# An antibody Fv against a TcmI family polyketide cyclase

A lone tryptophan, set in a proline-rich loop, is the most distinctive residue of this site on a TcmI family type II polyketide cyclase from Actinomycetes. Beside it run helices that mix acidic and basic side chains with alanine and leucine.

Target sequence: MHRTLIVAKMAPSETEAVAKIFADSDASDLPHLIGVRRRTLFRFHELYFHLVEADQDITPDLYKARSHPLYAEINTRLAEHIRPYDPAWREPKDAMAQPFYTWENDHA

Starting Fv: VH: EVKLVESGGGLGQPGGSLRLSCATSGFKFRVAMMNWARQPPGKALEWLGFIDSGVFFTTTEYSASVKGRFTISRDNSQGILYLQMNTLRAEDSATYYCARQNQNGFDYWGQGTSVTVSS VL: DVLMTQTPLSLPVSLGDQASISCRFSQSLPPSTIKRFLEWYLQKSGQSPKLLIYKASNRASGVPDRFSGSGSGTDFTLKISRVEAEDLGVYYCFQRAQYPFTFGGGTKLEIK

Computed backbone of the complex, before any changes:
């Protein structure tokens, strides 16, 4: 299972709106085009965390999907609620956290 | 009140250039997806392209009829949408509309500006 | 490009008639994607287009309930149950499911 963690800013009052936006988008073909198996959204104060789990690195298919109308729709809707953590960020990779430690119990 | 007002139309020459503007008010322009469309006299509407607004970047898409000749841009601080029309052709003669897009479609349109390219 | 074929091109009616306008896609797209991005617009003489129906069947704000949209696959229909004088004009179907976005050729609703 490959994990991608996206970090951004979101006011605490925006959680319901953002969840609805993702629920609408996840009912479309977009998660299949990107290869999403599971999506989990977290809020901590004014921080937004978006964990995507997939069979492989989603980055290539995510960047390909940037030219699809379904992506344009959700990206535009999210722009009302989600802001870059750093105003200098210009592309999705800029918001992706880098893993620096992984442990897994192989006795399951 | 949402308002869209196109301007900059007029007479052009084949091979020449024109720049159209769409002044907006009454909504948060920075987070709106914007479109250009045109209608030649007595003919059907034609979509020309759009410019989006996203969390990290702005994307444009164009119809084949104008790709490489027309450029859509936006000034988010002034709330103005632009259409730069280069290499004009007689078939570019039309009324040009800007339109705001939301998830439900093009909910507001300007009144249009007329472009005539002499043959 | 997705070609949108509207029929009829001209639809003469008497006031109070039911009217039906068809829109057919040239290529198959996933059904949920087509319905999500299929719209109908009305353009009255001398005016800008106005959104009537979005997501194939939902009426835009202020659109009377005599307008209804339906369809599936590649075939979509706009119906007007009782035509009124304010309904006259040119109707366009429109798809935003695939770039480039495309309008149908238009259907002129006019008095007999």

Numbering is sequential along each chain. Binder residues carry VH or VL, and bare residue names belong to the target. The structures, and the binding verdicts drawn from them, are computed rather than measured.

At the start, CDR-H2 reaches the loop around W89, CDR-H1 lies against A72, T76, A79 and E80, and VL covers S67 to E73 and touches D29. Each candidate is built on and compared with the reference, the best design so far.

## VH D52->L + VH F57->E

This pair of replacements is a predicted gain. VH D52 only grazes T76, whereas the leucine settles against A72, a small nonpolar surface that plausibly suits it better than a carboxylate. VH F57 lies against R66, Y71 and P92. The glutamate gives up P92 but forms a salt bridge with R66 and a hydrogen bond to Y71. VH F56 also picks up L78 and A79.

Both changes make chemical sense, though their shares cannot be separated. This candidate becomes the reference.

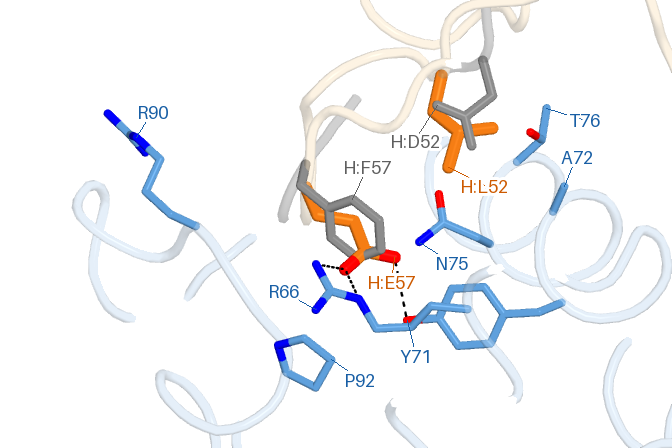
VH F57->E and VH D52->L, with old side chains gray, new ones orange, and target residues including R66, Y71 and A72 blue. The close-ups each come from a single predicted structure, whose polar contacts are dashed; only those that persist from model to model count as bonds in the text.

## VH N102->T + VL F37->L

The candidate is expected to be a stronger binder. VH N102 has no lasting contact, and the threonine only brushes E73. VL F37 spans P69, L70 and E73, while the leucine keeps just L70.

Nearby, VL T33 gains L70, and VL R36 leaves L70, E73 and the like-charged R77 for S28. In the new model that arginine also pairs with D24. The benefit may come from this rearrangement of CDR-L1, since the replaced side chains add little contact themselves. Both replacements are carried forward.

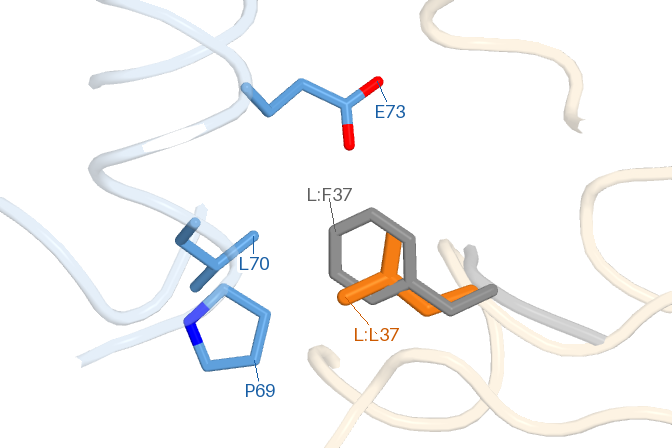
VL F37->L with target P69, L70 and E73.

## VL R36->Y + VL Y99->V

Together these are computed to be unfavorable. VL R36 makes a salt bridge with D24, hydrogen-bonds to its backbone and touches S28, but the neutral tyrosine finds no stable partner. VL Y99 lies along S67, H68 and P69, and the shorter valine reaches only P69. Either loss could account for the result, and the reference stands.

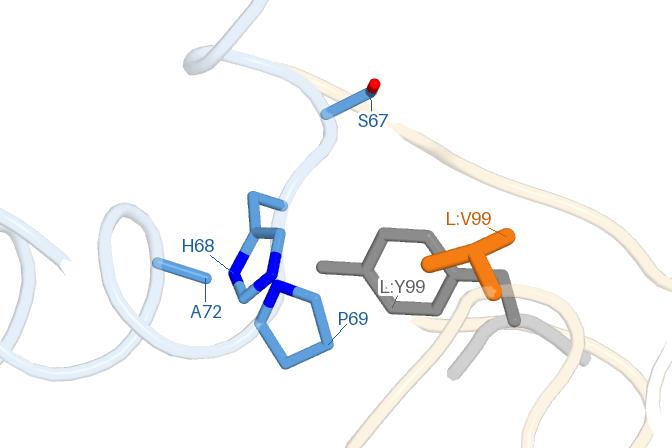
VL Y99->V with target S67, H68, P69 and A72.

## VL S32->R + VL A97->D

Here the predicted loss is large. VL S32 hydrogen-bonds to D29, and the arginine rests against that aspartate without forming the salt bridge one might expect. VL A97 skims H68 and P69, and its aspartate replacement skims only P69.

VL I34 gains S28, but VL T33 loses L70 and VL R36 loses its bonds to D24. A displaced CDR-L1 is a plausible cause, although either replacement could be responsible. Neither is kept.

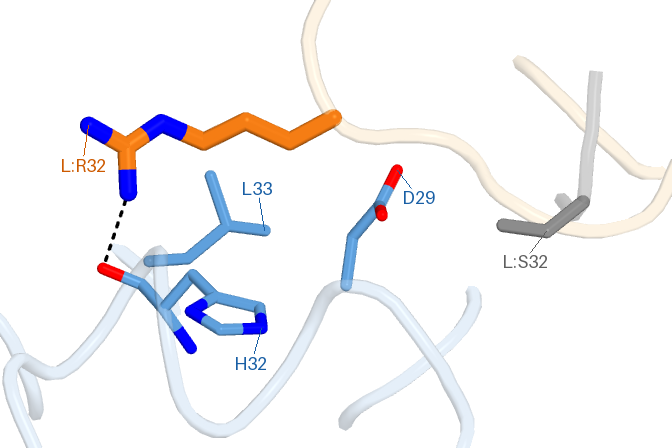
VL S32->R with target D29, H32 and L33, the old binder laid onto the new pose.

## VL L37->M + VL A97->Y

This combination is a poorer predicted binder. Locally it adds contact: the methionine keeps L70 and extends to E73, and the tyrosine meets H68 more fully than the alanine does. However, VL S32 loses its hydrogen bond to D29, and VL R36 loses both the D24 salt bridge and S28. The extra bulk seems to come at the expense of CDR-L1's polar contacts, and the reference is unchanged.

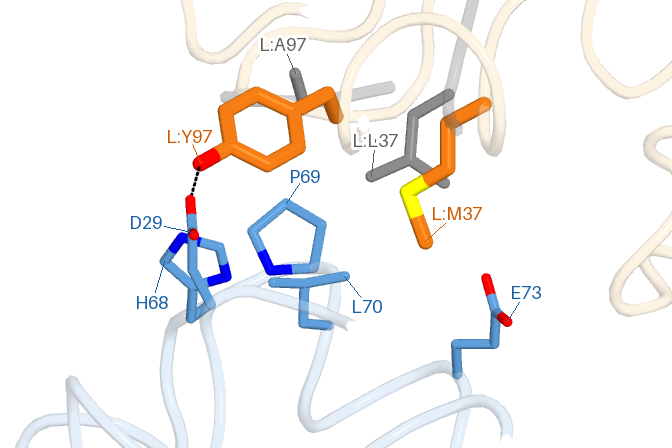
VL L37->M and VL A97->Y with target D29, H68, P69, L70 and E73.

## VH S53->Q

On its own, this replacement is expected to help. The serine makes only glancing contact with A79, while the glutamine residue hydrogen-bonds through its backbone to T76. VH L52 gains T76 as well, and VH V55 adds a backbone hydrogen bond to N75 and contact with L78. In exchange, VH V31 loses A79, VH M33 loses A72 and VH F56 loses L78.

Because the new bonds use the main chain, the glutamine probably acts by reseating CDR-H2 against the helix. This is the new reference.

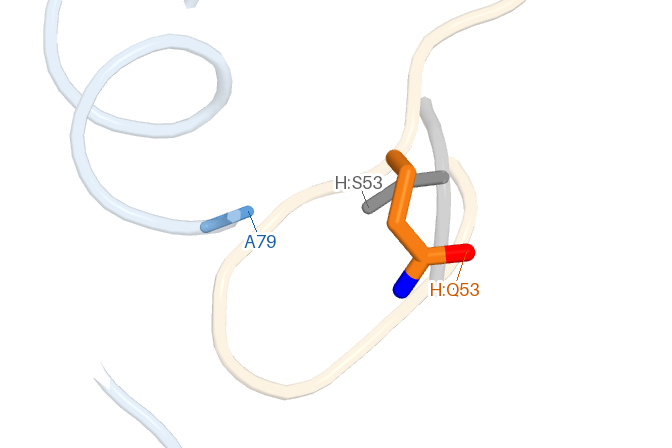
VH S53->Q with target A79.

## VH F56->R + VH Q103->D

The pair is computed to be strongly unfavorable, and the candidate cannot be placed reliably on the target. In the reference, VH F56 nestles among P84, W89, R90, E91, P92 and A95, while VH Q103 lies against E73.

An arginine would bring charge into a largely nonpolar cradle, and an aspartate would face a glutamate. Both are plausible problems, but there is no trustworthy complex in which to check them. The candidate is dropped.

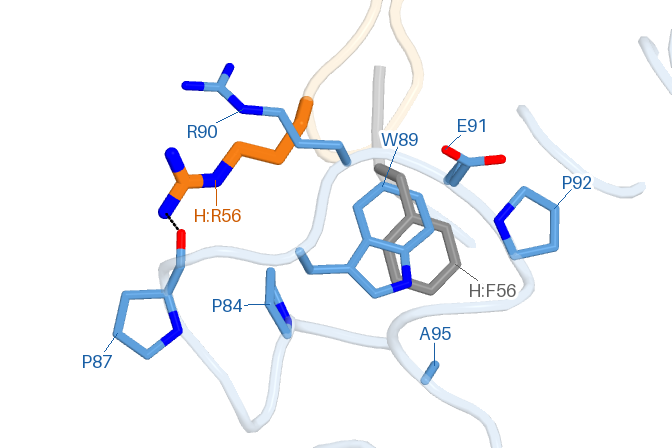
VH F56->R with target residues including P84, W89, P92 and A95.

## VH F50->M + VL Y99->I

A much weaker binder is expected from this pair. VH F50 just reaches A72, and the methionine holds no consistent contact. Isoleucine at VL 99, like valine earlier, keeps P69 but loses S67 and H68. VH M33 gains E73, while VH L52 loses T76.

A branched aliphatic side chain apparently cannot cover the same stretch as the tyrosine ring. VH F50 may also support its neighbors, so the blame remains shared. The reference stays.

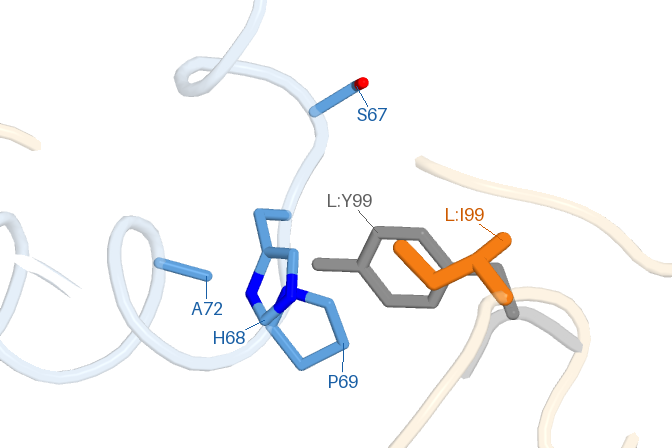
VL Y99->I with target S67, H68, P69 and A72.

## VL R96->L

This single replacement is expected to hurt. The arginine sits at the fringe of P69 and E73, the leucine retains only a faint touch on P69, and VH M33 loses T76. Such small contact changes explain little. A positive charge near E73 may help at longer range, or the arginine may support the surrounding loops. VL R96 is retained.

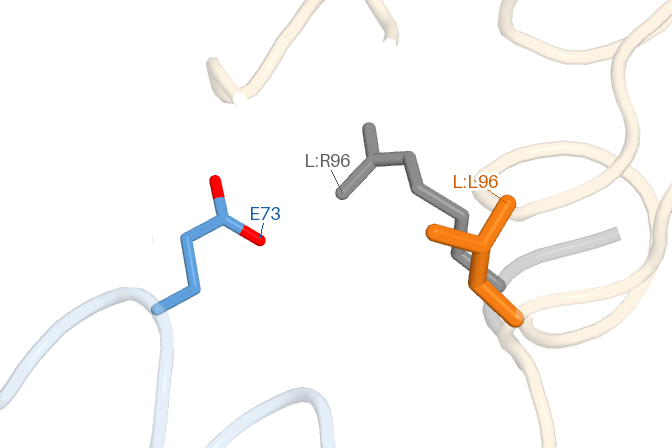
VL R96->L with target E73.

## VH E57->T + VL R36->Y

The result is a predicted loss. In the current reference, VH E57 pairs with R66 and hydrogen-bonds to N75, whereas the threonine only leans on R90. The tyrosine at VL 36 does find A27 and S28 this time, but it lacks the arginine's bonds to D24. Simple surface contact appears a poor substitute for charge pairing on these flanks, and neither replacement goes forward.

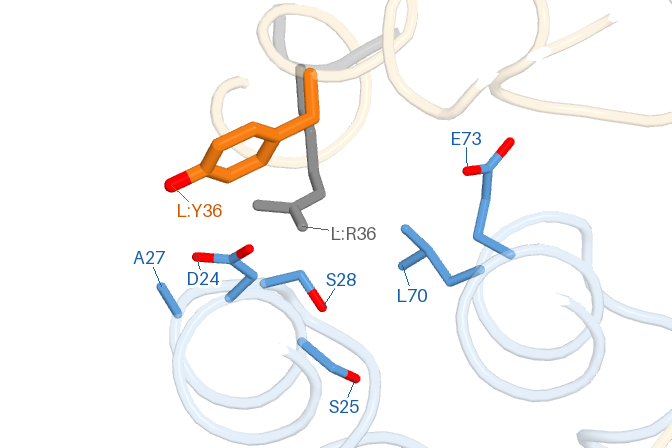
VL R36->Y with target residues including D24, A27 and S28.

## VH Q103->W

Tryptophan here is computed to be unfavorable. It keeps the glutamine's contact with E73 and adds R77, but VH M33 loses T76. The large ring may fit this charged patch poorly or shift the neighboring CDR-H1. The glutamine stays.

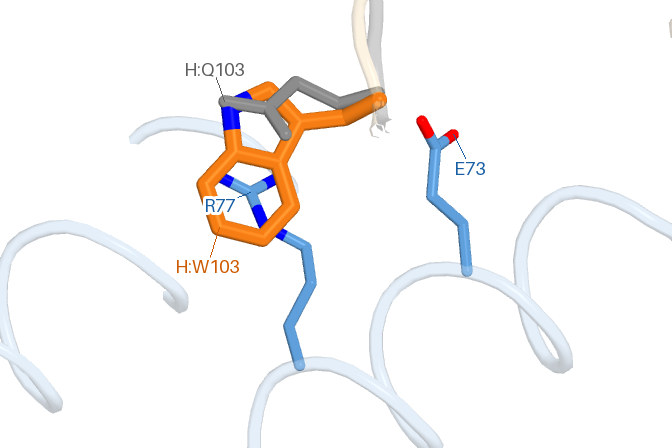
VH Q103->W with target E73 and R77.

## VH V55->I

Predicted binding is essentially unchanged. Isoleucine preserves the valine's backbone hydrogen bond to N75 and its contacts with L78, A79 and I82, and it extends to P84. This hydrophobic patch seems to have room for an extra carbon without rewarding it. The reference keeps valine.

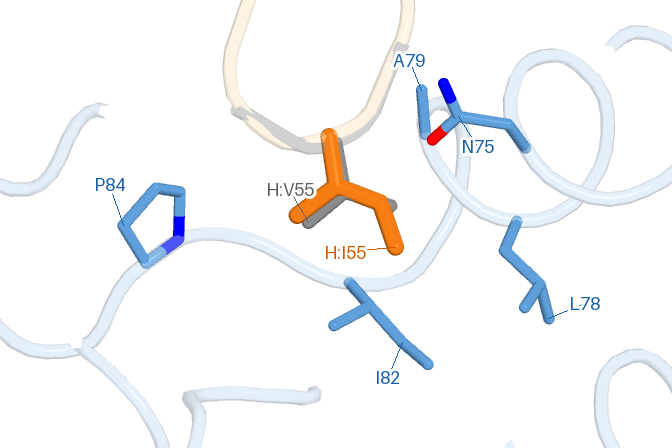
VH V55->I with target N75, L78, A79, I82 and P84.

## VL L37->S + VL K55->R

This candidate is computed to be about neutral. The serine gives up the leucine's contact with L70. VL K55 only approaches D24, but the arginine forms salt bridges with D24 and E73. VL R36 also pairs with E73, and VH Q103 gains R77. The added charge pairing may offset the lost hydrophobic contact, or both changes may matter little. The reference holds.

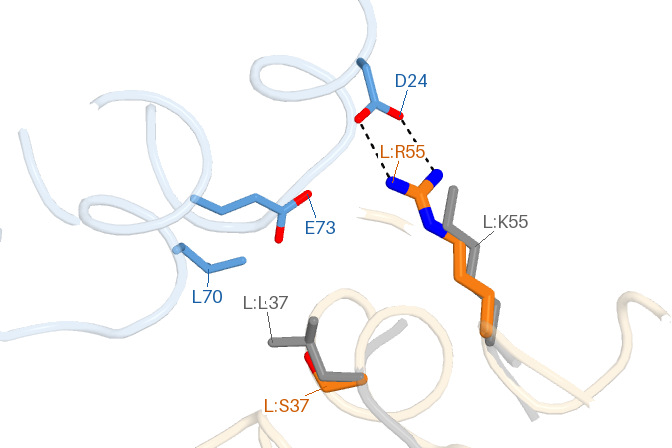
VL K55->R and VL L37->S with target D24, L70 and E73.

## VH G54->D + VL T33->V

These replacements bring a large predicted loss, with no dependable model of the complex. In the reference, VH G54 lies just off N75 and A79, where an aspartate might crowd the helix or strain the loop. VL T33 hydrogen-bonds to D29, and valine has a similar shape but no hydroxyl. Either could matter, and both are set aside.

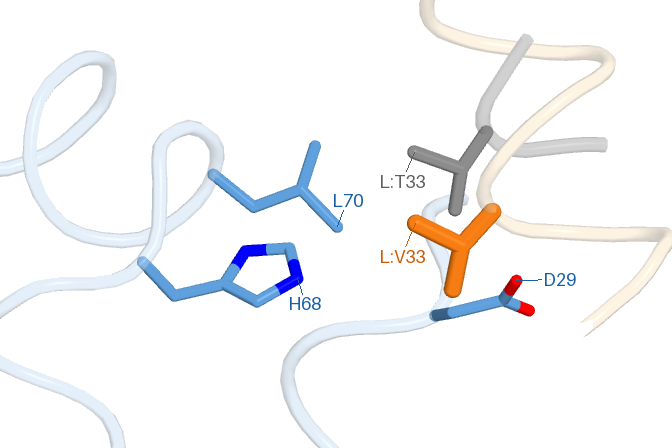
VL T33->V with target D29, H68 and L70.

## VH G54->N + VL A97->H

The candidate is a far poorer predicted binder, again without a well-defined placement. Both replacements enlarge small residues at the edge of contact, VH G54 beside N75 and A79, and VL A97 beside H68 and P69. Since neutral asparagine fares as poorly as aspartate, space or backbone geometry may matter more than charge at VH 54, though neither is tested alone. The reference is unchanged.

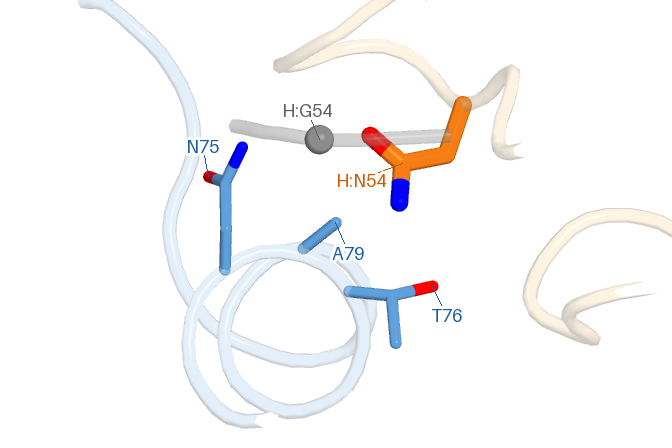
VH G54->N with target N75, T76 and A79, the variant laid onto the earlier design's pose.

## The resulting Fv

The best design carries VH D52->L + VH S53->Q + VH F57->E + VH N102->T + VL F37->L. It is expected to be a much stronger binder than the starting Fv, and its interface is modelled with confidence.

Final sequence: VH: EVKLVESGGGLGQPGGSLRLSCATSGFKFRVAMMNWARQPPGKALEWLGFILQGVFETTTEYSASVKGRFTISRDNSQGILYLQMNTLRAEDSATYYCARQTQNGFDYWGQGTSVTVSS VL: DVLMTQTPLSLPVSLGDQASISCRFSQSLPPSTIKRLLEWYLQKSGQSPKLLIYKASNRASGVPDRFSGSGSGTDFTLKISRVEAEDLGVYYCFQRAQYPFTFGGGTKLEIK

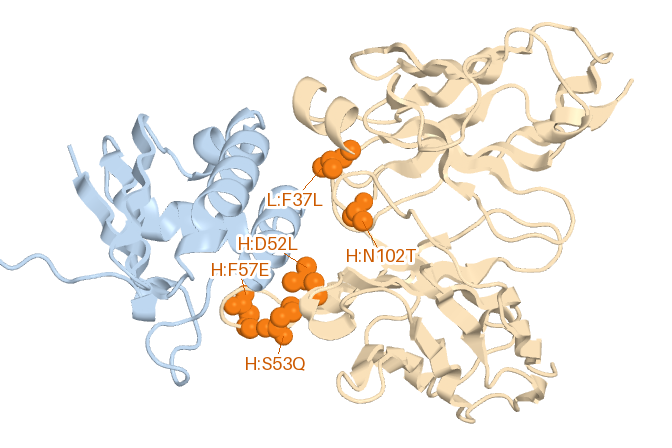
The final complex, with the target pale blue, the binder pale orange and side chains that differ from the start as orange spheres.

## What this target wants

The predictions favor a CDR-H2 that hugs the helix from A72 to A79 and reaches into the W89 loop. That means leucine at VH 52, glutamine at VH 53, valine or isoleucine at VH 55, an aromatic ring at VH 56 and an acid at VH 57 facing R66. VH V31 and VH M33 support it at T76, and glutamine is preferred to tryptophan at VH 103.

On the VL side, they favor hydroxyls at positions 32 and 33 for D29, arginine at 36 for D24, and tyrosine at 99 along S67 to P69, with VL F101 also on P69. Leucine suits VL 37, though serine is tolerated alongside VL R55. Arginine is preferred to leucine at VL 96 despite its sparse contacts.

The predictions argue against enlarging VH G54 or VL A97, putting charge at VH 56, shrinking VL Y99, or trading the flanking salt bridges for bulk. Those cautions rest on paired replacements, so they are less certain than the single-residue results at VH 53, VH 55, VH 103 and VL 96.